# Substitutions in a minibinder against an Aeromicrobium flavodoxin domain

The target was a flavodoxin domain-containing protein from Aeromicrobium, possibly a single domain of the full protein. Its binding site combined loops rich in hydrogen-bonding groups with helices that exposed leucine, isoleucine and methionine side chains.

Target sequence: MTTLVVHASKYGSAQRYAEWIGEALGAPVAAVDDVTPQRLAAQGTVVFCASIYGPQLRGIGDLRRAMELETATRWVLVTVGLSDPALSTKRDELVASKLSPELRDRLAVRHVRGALDRDRLSLLERSMMAAIRRSLKAKQERTTEEQAMLDALEPRRVDFCDRSAVDGVVEACLG

Starting binder, 66 residues: SRLAELAAQMNAIALRMFQNGGMDGFGDSDITFDEMIERDLGNSDDAYEYKRAFKEYERLEREAAQ

The predicted pose of the binder on its target:
Amino acid sequence: MTTLVVHASKYGSAQRYAEWIGEALGAPVAAVDDVTPQRLAAQGTVVFCASIYGPQLRGIGDLRRAMELETATRWVLVTVGLSDPALSTKRDELVASKLSPELRDRLAVRHVRGALDRDRLSLLERSMMAAIRRSLKAKQERTTEEQAMLDALEPRRVDFCDRSAVDGVVEACLG
Amino acid sequence: SRLAELAAQMNAIALRMFQNGGMDGFGDSDITFDEMIERDLGNSDDAYEYKRAFKEYERLEREAAQ
């Protein structure tokens, strides 16, 4: 049975994790734009690395379409984001908002932390980051998660990527 | 002022859109606002409202600088 590791990013943390996972599994790595749902559904195992972007999981539609072909493929979703998944259930809630319960029952999910480099932000992303920072700073009381987010946005660059997080992804591939 | 109203709108919308996922994918790729809308935001009223407010804010700032 074959394994394929897929990412829906170009320069970021999802690609970094996909490459680490591919190395650990001895598996090829592909960008989501270079694969079809049919190719994904033909694999024994697919590891799909999806960046969290606001209310979205990048590439989640491609994963959903491949899963809907209903083959025997083992599906592993790796969510990549700046937030600390230990501080809330928001990442699980996000996945639940994108995939039906039936699909989620066929999916193993792992959450890993990514990075942010202010020098890479688009004009709109800079505007949104500034707006978020202003909104969080204006609150009289912030939750632990809100404070952690505000703190993560202070440095010009932050990198929470963690190679050891790959171990849990490998375990998910083995069942 | 109109600029202040637009800034307040943008602040509220941005917090609402990103409070659950934060800015976790920012800078991860060469994503544009149009790409974000097109790929998976769909008919998100918040994304469209932010885009409109942002464009109007920039327009008014340009006019004020003339």
């Amino acid at each position: 049975m074959t394994t394929l590791v897929v990412h829906a990013s170009k320069y970021g943390s999802a690609q970094r994790y996909a490459e680490w996972i591919g190395e650990a599994l001895g598996a090829p790595v592909a960008a989501v734009d270079d694969v079809t749902p049919q190719r994904l559904a033909a694999q024994g195992t697919v590891v799909f690395c999806a960046s969290i972007y606001g209310p979205q999981l990048r590439g989640i539609g491609d994963l959903r379409r491949a899963m809907e072909l209903e083959t025997a493929t083992r599906w592993v979703l790796v969510t990549v984001g700046l937030s600390d998944p230990a501080l809330s259930t928001k990442r699980d809630e996000l996945v639940a908002s994108k995939l039906s319960p039936e699909l989620r029952d066929r999916l193993a999910v792992r959450h890993v932390r990514g990075a942010l480099d202010r020098d890479r932000l688009s004009l709109l992303e800079r505007s949104m980051m500034a707006a978020i920072r202003r909104s969080l700073k204006a609150k009289q009381e912030r939750t632990t998660e809100e404070q952690a987010m505000l703190d993560a946005l202070e440095p010009r660059r932050v990198d929470f990527c963690d190679r050891s997080a790959v171990d849990g992804v490998v375990e998910a591939c083995l069942g | 002022s109109r600029l202040a109203e637009l800034a307040a709108q943008m602040n509220a919308i941005a917090l609402r859109m990103f409070q659950n996922g934060g800015m976790d994918g920012f800078g991860d790729s060469d994503i544009t606002f149009d790409e974000m809308i097109e790929r998976d935001l769909g008919n998100s009223d918040d994304a469209y409202e932010y885009k409109r407010a942002f464009k109007e804010y920039e327009r008014l700032e340009r006019e004020a600088a003339q």

The binder had three helices, with a long loop between the first two. Each variant was built on the best design so far, called the template, and compared with it. All structures and effects on binding were a prediction model's estimates, presumably reasonable but never measured.

1. Changing binder phenylalanine 26 to leucine could be thought of as neutral for predicted binding. In the long loop, Phe26 had rested against target Tyr53, Leu121, Glu125 and Met128. Leucine kept these partners except Met128, which it exchanged for target Leu116, suggesting that the patch did not require an aromatic ring. The starting design remained the template.

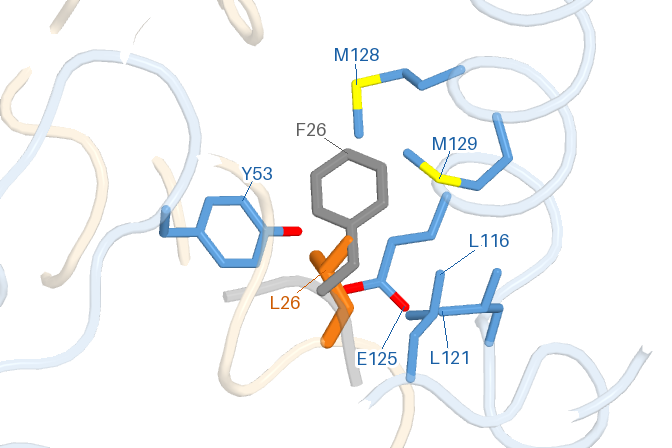
Binder phenylalanine 26 (gray) to leucine (orange), with target Tyr53, Leu116, Leu121, Glu125 and Met128 in blue. In every panel, a dashed line is a polar contact in that particular model; the text counts only contacts that most of the models share.

2. Following substitution of binder phenylalanine 18 to tryptophan, the design was predicted to bind far more tightly. On the first helix, Phe18 had contacted target Gly54, Met128 and Ile132. Tryptophan retained Ile132, reached target Glu145, Glu146 and Met149, and hydrogen-bonded through its backbone to target Lys90. The larger ring probably covered helical surface that phenylalanine could not reach. Trp18 was carried forward.

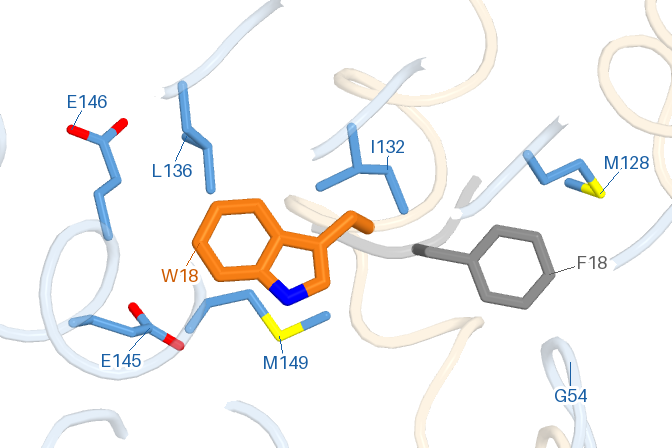
Binder phenylalanine 18 to tryptophan, with target Ile132, Glu145, Glu146 and Met149.

3. The variant taking binder glycine 22 to glutamate bound more tightly than the template in the prediction. This loop position traded a backbone hydrogen bond with target Gly54 for light contact with Gly54 and Pro55. Elsewhere, binder Lys51 met target Leu124, while backbone bonds to target Ile52 and Tyr53 disappeared. These contacts did not readily explain the gain. Glu22 joined the template.

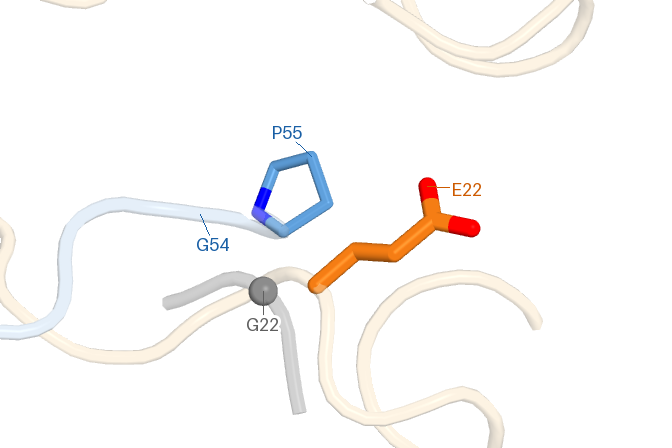
Binder glycine 22 to glutamate, with target Gly54 and Pro55.

4. Changing binder phenylalanine 26 to isoleucine and asparagine 43 to proline raised predicted affinity. Ile26 kept target Glu125 and Met129 but gave up Tyr53 and Met128. In the loop before the third helix, Pro43 grazed target Pro55, where asparagine had made no lasting contact. Binder Ser29 also gained a hydrogen bond to target Ser51. Both new residues restrict backbone motion and may have steadied their loops, but neither could be credited alone. Both were carried forward.

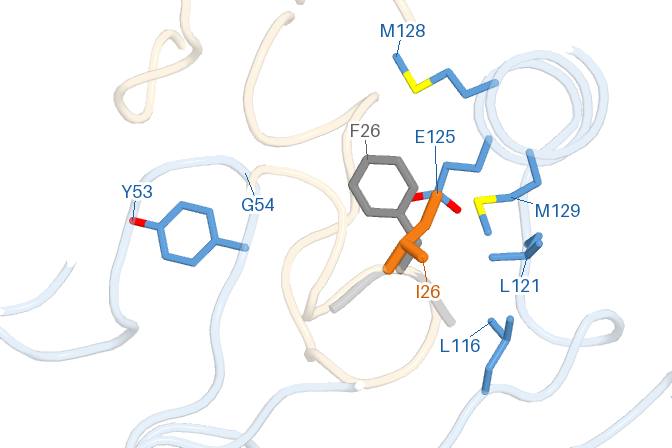
Binder phenylalanine 26 to isoleucine, with target Tyr53, Glu125, Met128 and Met129.

5. For binder methionine 36 to arginine, the computed outcome was negative for binding. From the second helix, methionine had lain against target Tyr53 and Gly54. Arginine hydrogen-bonded to their backbones, but binder Asp24 lost its salt bridge to target Arg91. The new bonds perhaps failed to repay the cost of drawing a charged group out of water. The template kept Met36.

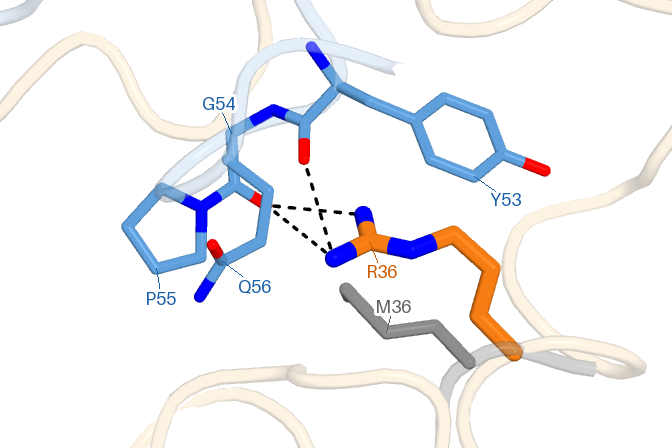
Binder methionine 36 to arginine, with target Tyr53, Gly54, Pro55 and Gln56.

6. Changing binder leucine 41 to glutamate amounted to a downgrade in predicted binding. This loop leucine had brushed target Tyr53 and Gln56. Glutamate made similarly faint contact with target Gln56 and Arg58, forming no salt bridge. Merely approaching an opposite charge was apparently too little to compensate for losing a nonpolar side chain. Leu41 stayed.

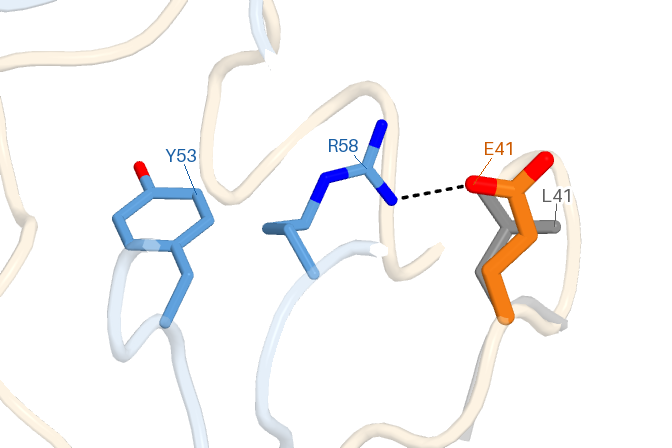
Binder leucine 41 to glutamate, with target Tyr53 and Arg58.

7. Following substitution of binder isoleucine 26 to valine and glycine 42 to leucine, the design was expected to bind less tightly. Valine kept target Glu125 and Met129 and added Tyr53. Loop position 42 exchanged a backbone hydrogen bond to target Gln56 for packing against Pro55. That loop may have needed glycine's flexibility, although the two effects could not be separated. Neither substitution was kept.

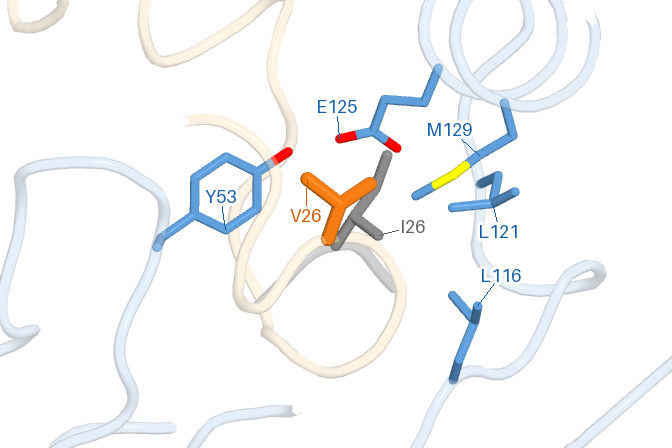
Binder isoleucine 26 to valine, with target Tyr53, Glu125 and Met129.

8. Against the template, the variant taking binder aspartate 24 to serine and aspartate 28 to threonine was predicted to bind far more weakly. In the long loop, Ser24 preserved the backbone bond to target Leu82 but lost aspartate's hydrogen bonds to Ser83 and salt bridge to Arg91. Thr28 touched target Gly114, giving up hydrogen bonds to Ser13 and Ala115. One or both carboxylates probably anchored the loop. Both aspartates stayed.

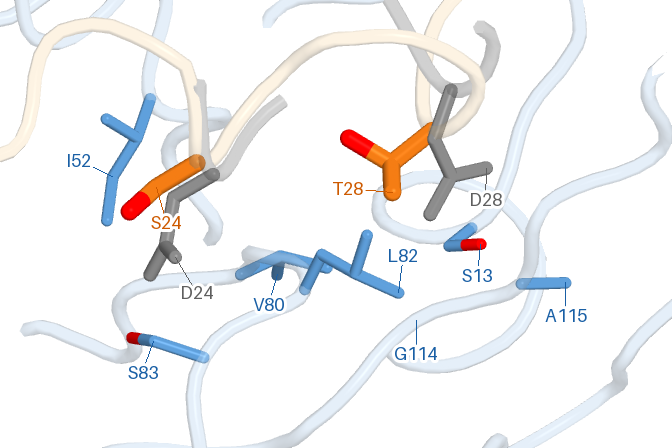
Binder aspartate 24 to serine and aspartate 28 to threonine, with target Ser13, Leu82, Ser83, Gly114 and Ala115.

9. Changing binder leucine 15 to isoleucine left predicted affinity about the same. Both isomers reached target Ser135 and Leu136 from the first helix, so this surface seemed indifferent to their branching. The bond from binder Ser29 to target Ser51 disappeared without evident cost, a caution against blaming a result on any single lost contact. The template was unchanged.

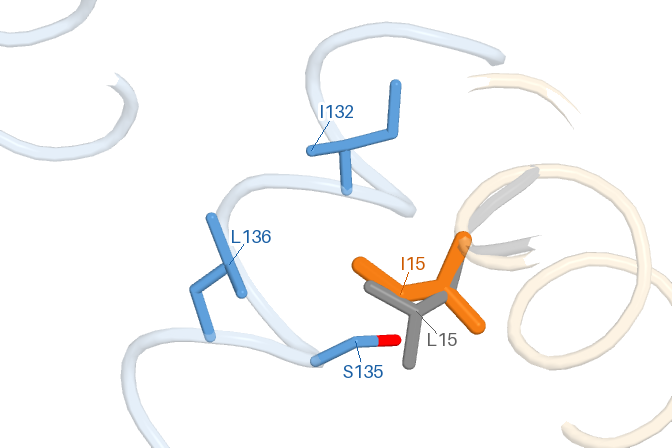
Binder leucine 15 to isoleucine, with target Ile132, Ser135 and Leu136.

10. For binder aspartate 24 to leucine with isoleucine 31 to histidine, the computed outcome was strongly negative for binding. Leucine, shaped much like aspartate but nonpolar, lost the polar links to target Ser83 and Arg91. Farther along the loop, Ile31 had leaned on target Tyr53 and Arg58, and His31 hydrogen-bonded to both. The missing carboxylate was a plausible cause, as in variant 8, though neither variant isolated it. Both substitutions were dropped.

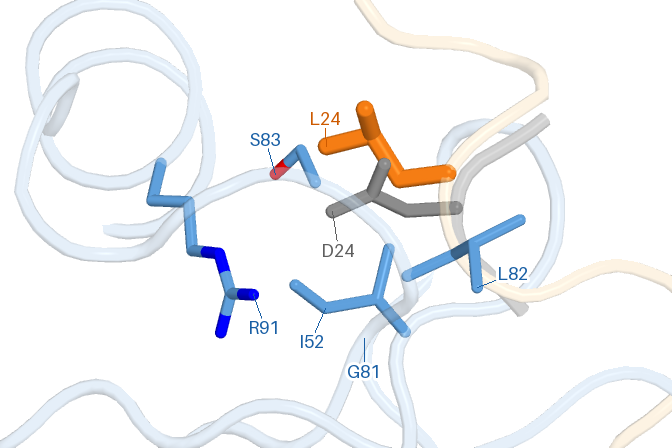
Binder aspartate 24 to leucine, with target Ile52, Leu82, Ser83 and Arg91.

11. Changing binder asparagine 11 to methionine could be regarded as neutral for predicted binding. On the first helix, asparagine had touched target Ala131 and hydrogen-bonded to Arg134. Methionine lost that bond but lay along target Ala131, Arg134 and Ser135, keeping the backbone bond to Ser135. Added packing seemingly balanced the lost polar contact. Asn11 remained.

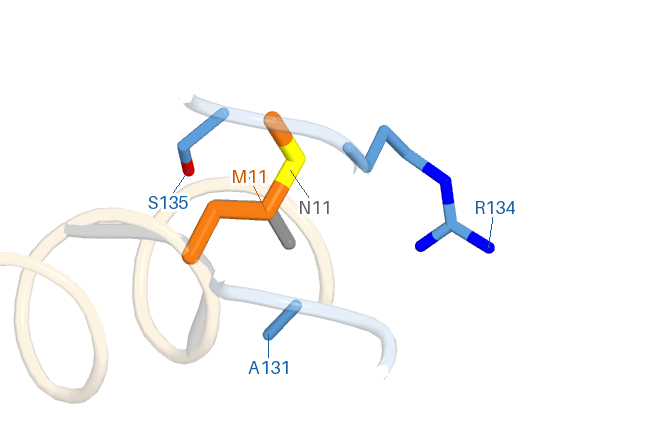
Binder asparagine 11 to methionine, with target Ala131, Arg134 and Ser135.

12. Following substitution of binder isoleucine 31 to serine and methionine 36 to alanine, modelled binding was weaker. Ser31 lost target Arg58 and only skimmed Tyr53, while Ala36 fell short of methionine's partners, target Tyr53 and Gly54. Shortening both side chains probably left too little nonpolar cover around that tyrosine. Neither was adopted.

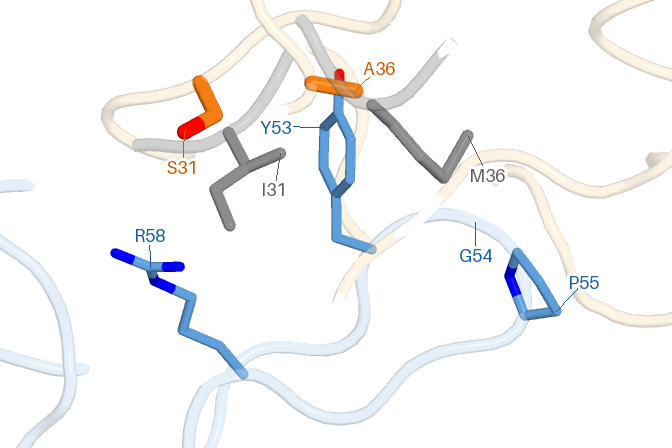
Binder isoleucine 31 to serine and methionine 36 to alanine, with target Tyr53, Gly54 and Arg58.

13. The variant taking binder tyrosine 50 to phenylalanine was predicted to bind about as well as the template. On the third helix, either ring sat against target Leu124, Ser127 and Met128. Removing the hydroxyl eliminated hydrogen bonds to Ser127 and Met128, which apparently contributed little, perhaps because water could replace them. The template kept Tyr50.

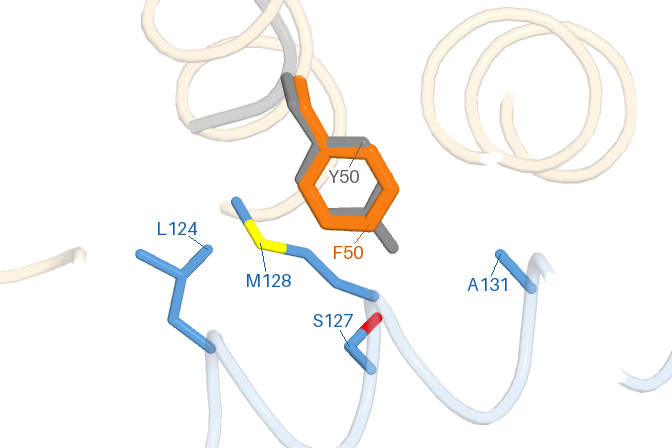
Binder tyrosine 50 to phenylalanine, with target Leu124, Ser127 and Met128.

14. Changing binder glycine 25 to tyrosine sharply lowered predicted affinity. Tyrosine pressed against target Ile52, which glycine had only grazed, but binder Ser29 and Asp30 lost hydrogen bonds to target Ser51 and Ser9, respectively. A bulky residue here may have distorted the long loop, outweighing the added contact. Gly25 stayed.

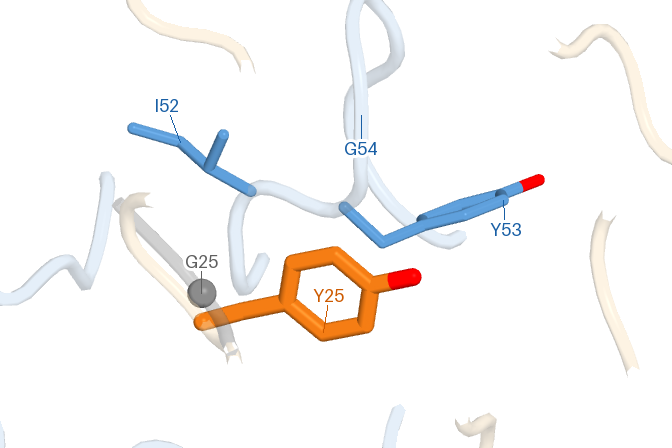
Binder glycine 25 to tyrosine, with target Ile52, Tyr53 and Gly54.

15. For binder aspartate 28 to glutamine with leucine 41 to valine, the computed effect on binding was unfavorable. Glutamine still hydrogen-bonded to target Ser13 and Ala115 and added contacts with Ser51, Gly81 and Gly114. Valine, like leucine, lightly touched target Tyr53 and Gln56. The contacts gave no clear explanation, though aspartate's charge or leucine's size may have mattered. The template was unchanged.

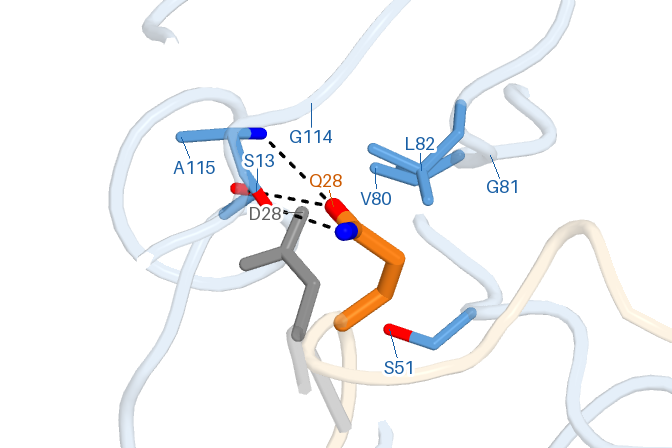
Binder aspartate 28 to glutamine, with target Ser13, Ser51, Gly81, Gly114 and Ala115.

16. Changing binder glycine 21 to proline amounted to a large downgrade in predicted binding. At the start of the long loop, glycine had brushed target Gly54 and Lys90. Proline settled against Lys90, while binder Trp18 shifted from target Glu145 and Glu146 toward Met129 and Leu153. Proline's rigid backbone probably disturbed the turn out of the first helix. Gly21 was retained.

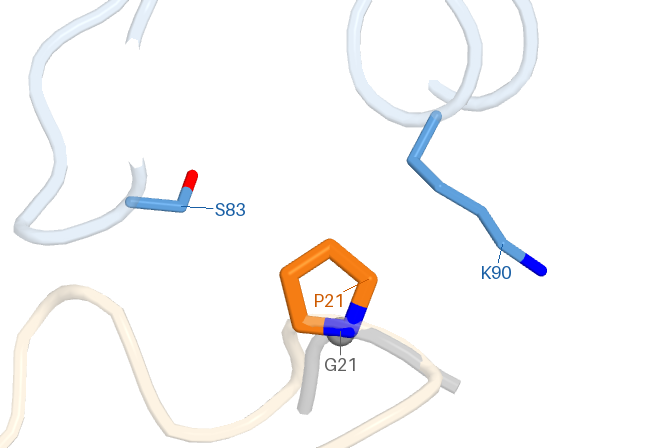
Binder glycine 21 to proline, with target Ser83 and Lys90.

17. Following substitution of binder glutamate 22 to aspartate and isoleucine 31 to serine, the design was predicted to bind much less tightly. Asp22 replaced packing against target Gly54 and Pro55 with a backbone bond to Gly54. Ser31 likewise replaced packing against target Tyr53 and Arg58 with a backbone bond to Tyr53. These bonds seemed poor substitutes for side-chain contact, though each residue's share was unknown. Neither was kept.

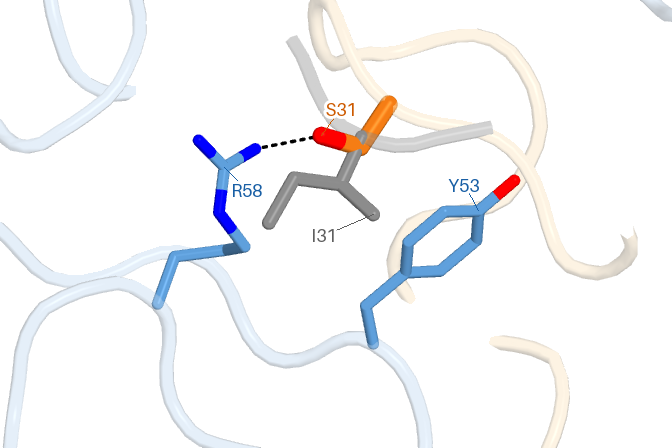
Binder isoleucine 31 to serine, with target Tyr53 and Arg58.

The best design overall was variant 4, carrying Trp18, Glu22, Ile26 and Pro43. It was predicted to bind far better than the starting design, with a confidently modelled interface.

Final sequence: SRLAELAAQMNAIALRMWQNGEMDGIGDSDITFDEMIERDLGPSDDAYEYKRAFKEYERLEREAAQ

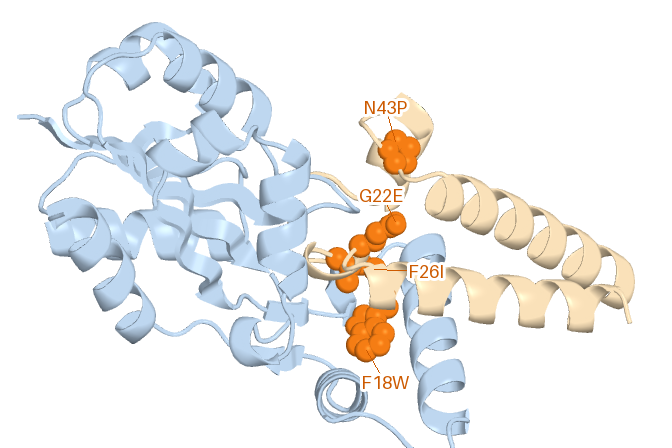
The final complex, with the target pale blue, the binder pale orange and the side chains that differ from the start as orange spheres.

Against the target's helices, the predictions favored a large aromatic side chain at binder position 18, with tryptophan reaching from target Ile132 to Met149. They tolerated leucine or isoleucine at binder position 15, asparagine or methionine at 11, and tyrosine or phenylalanine at 50. An aliphatic residue sufficed at 26, where isoleucine was favored together with proline at 43.

Against the target's loops, the predictions favored aspartates at binder positions 24 and 28, the first engaging target Ser83 and Arg91 and the second Ser13 and Ala115, although this evidence came from paired substitutions. They also favored glutamate at binder position 22 and sizable nonpolar residues at 31, 36 and 41, around target Tyr53. They disfavored proline at binder position 21, a bulky ring at 25, arginine at 36, glutamate at 41 and possibly the loss of glycine at 42, even where the replacement made new contacts.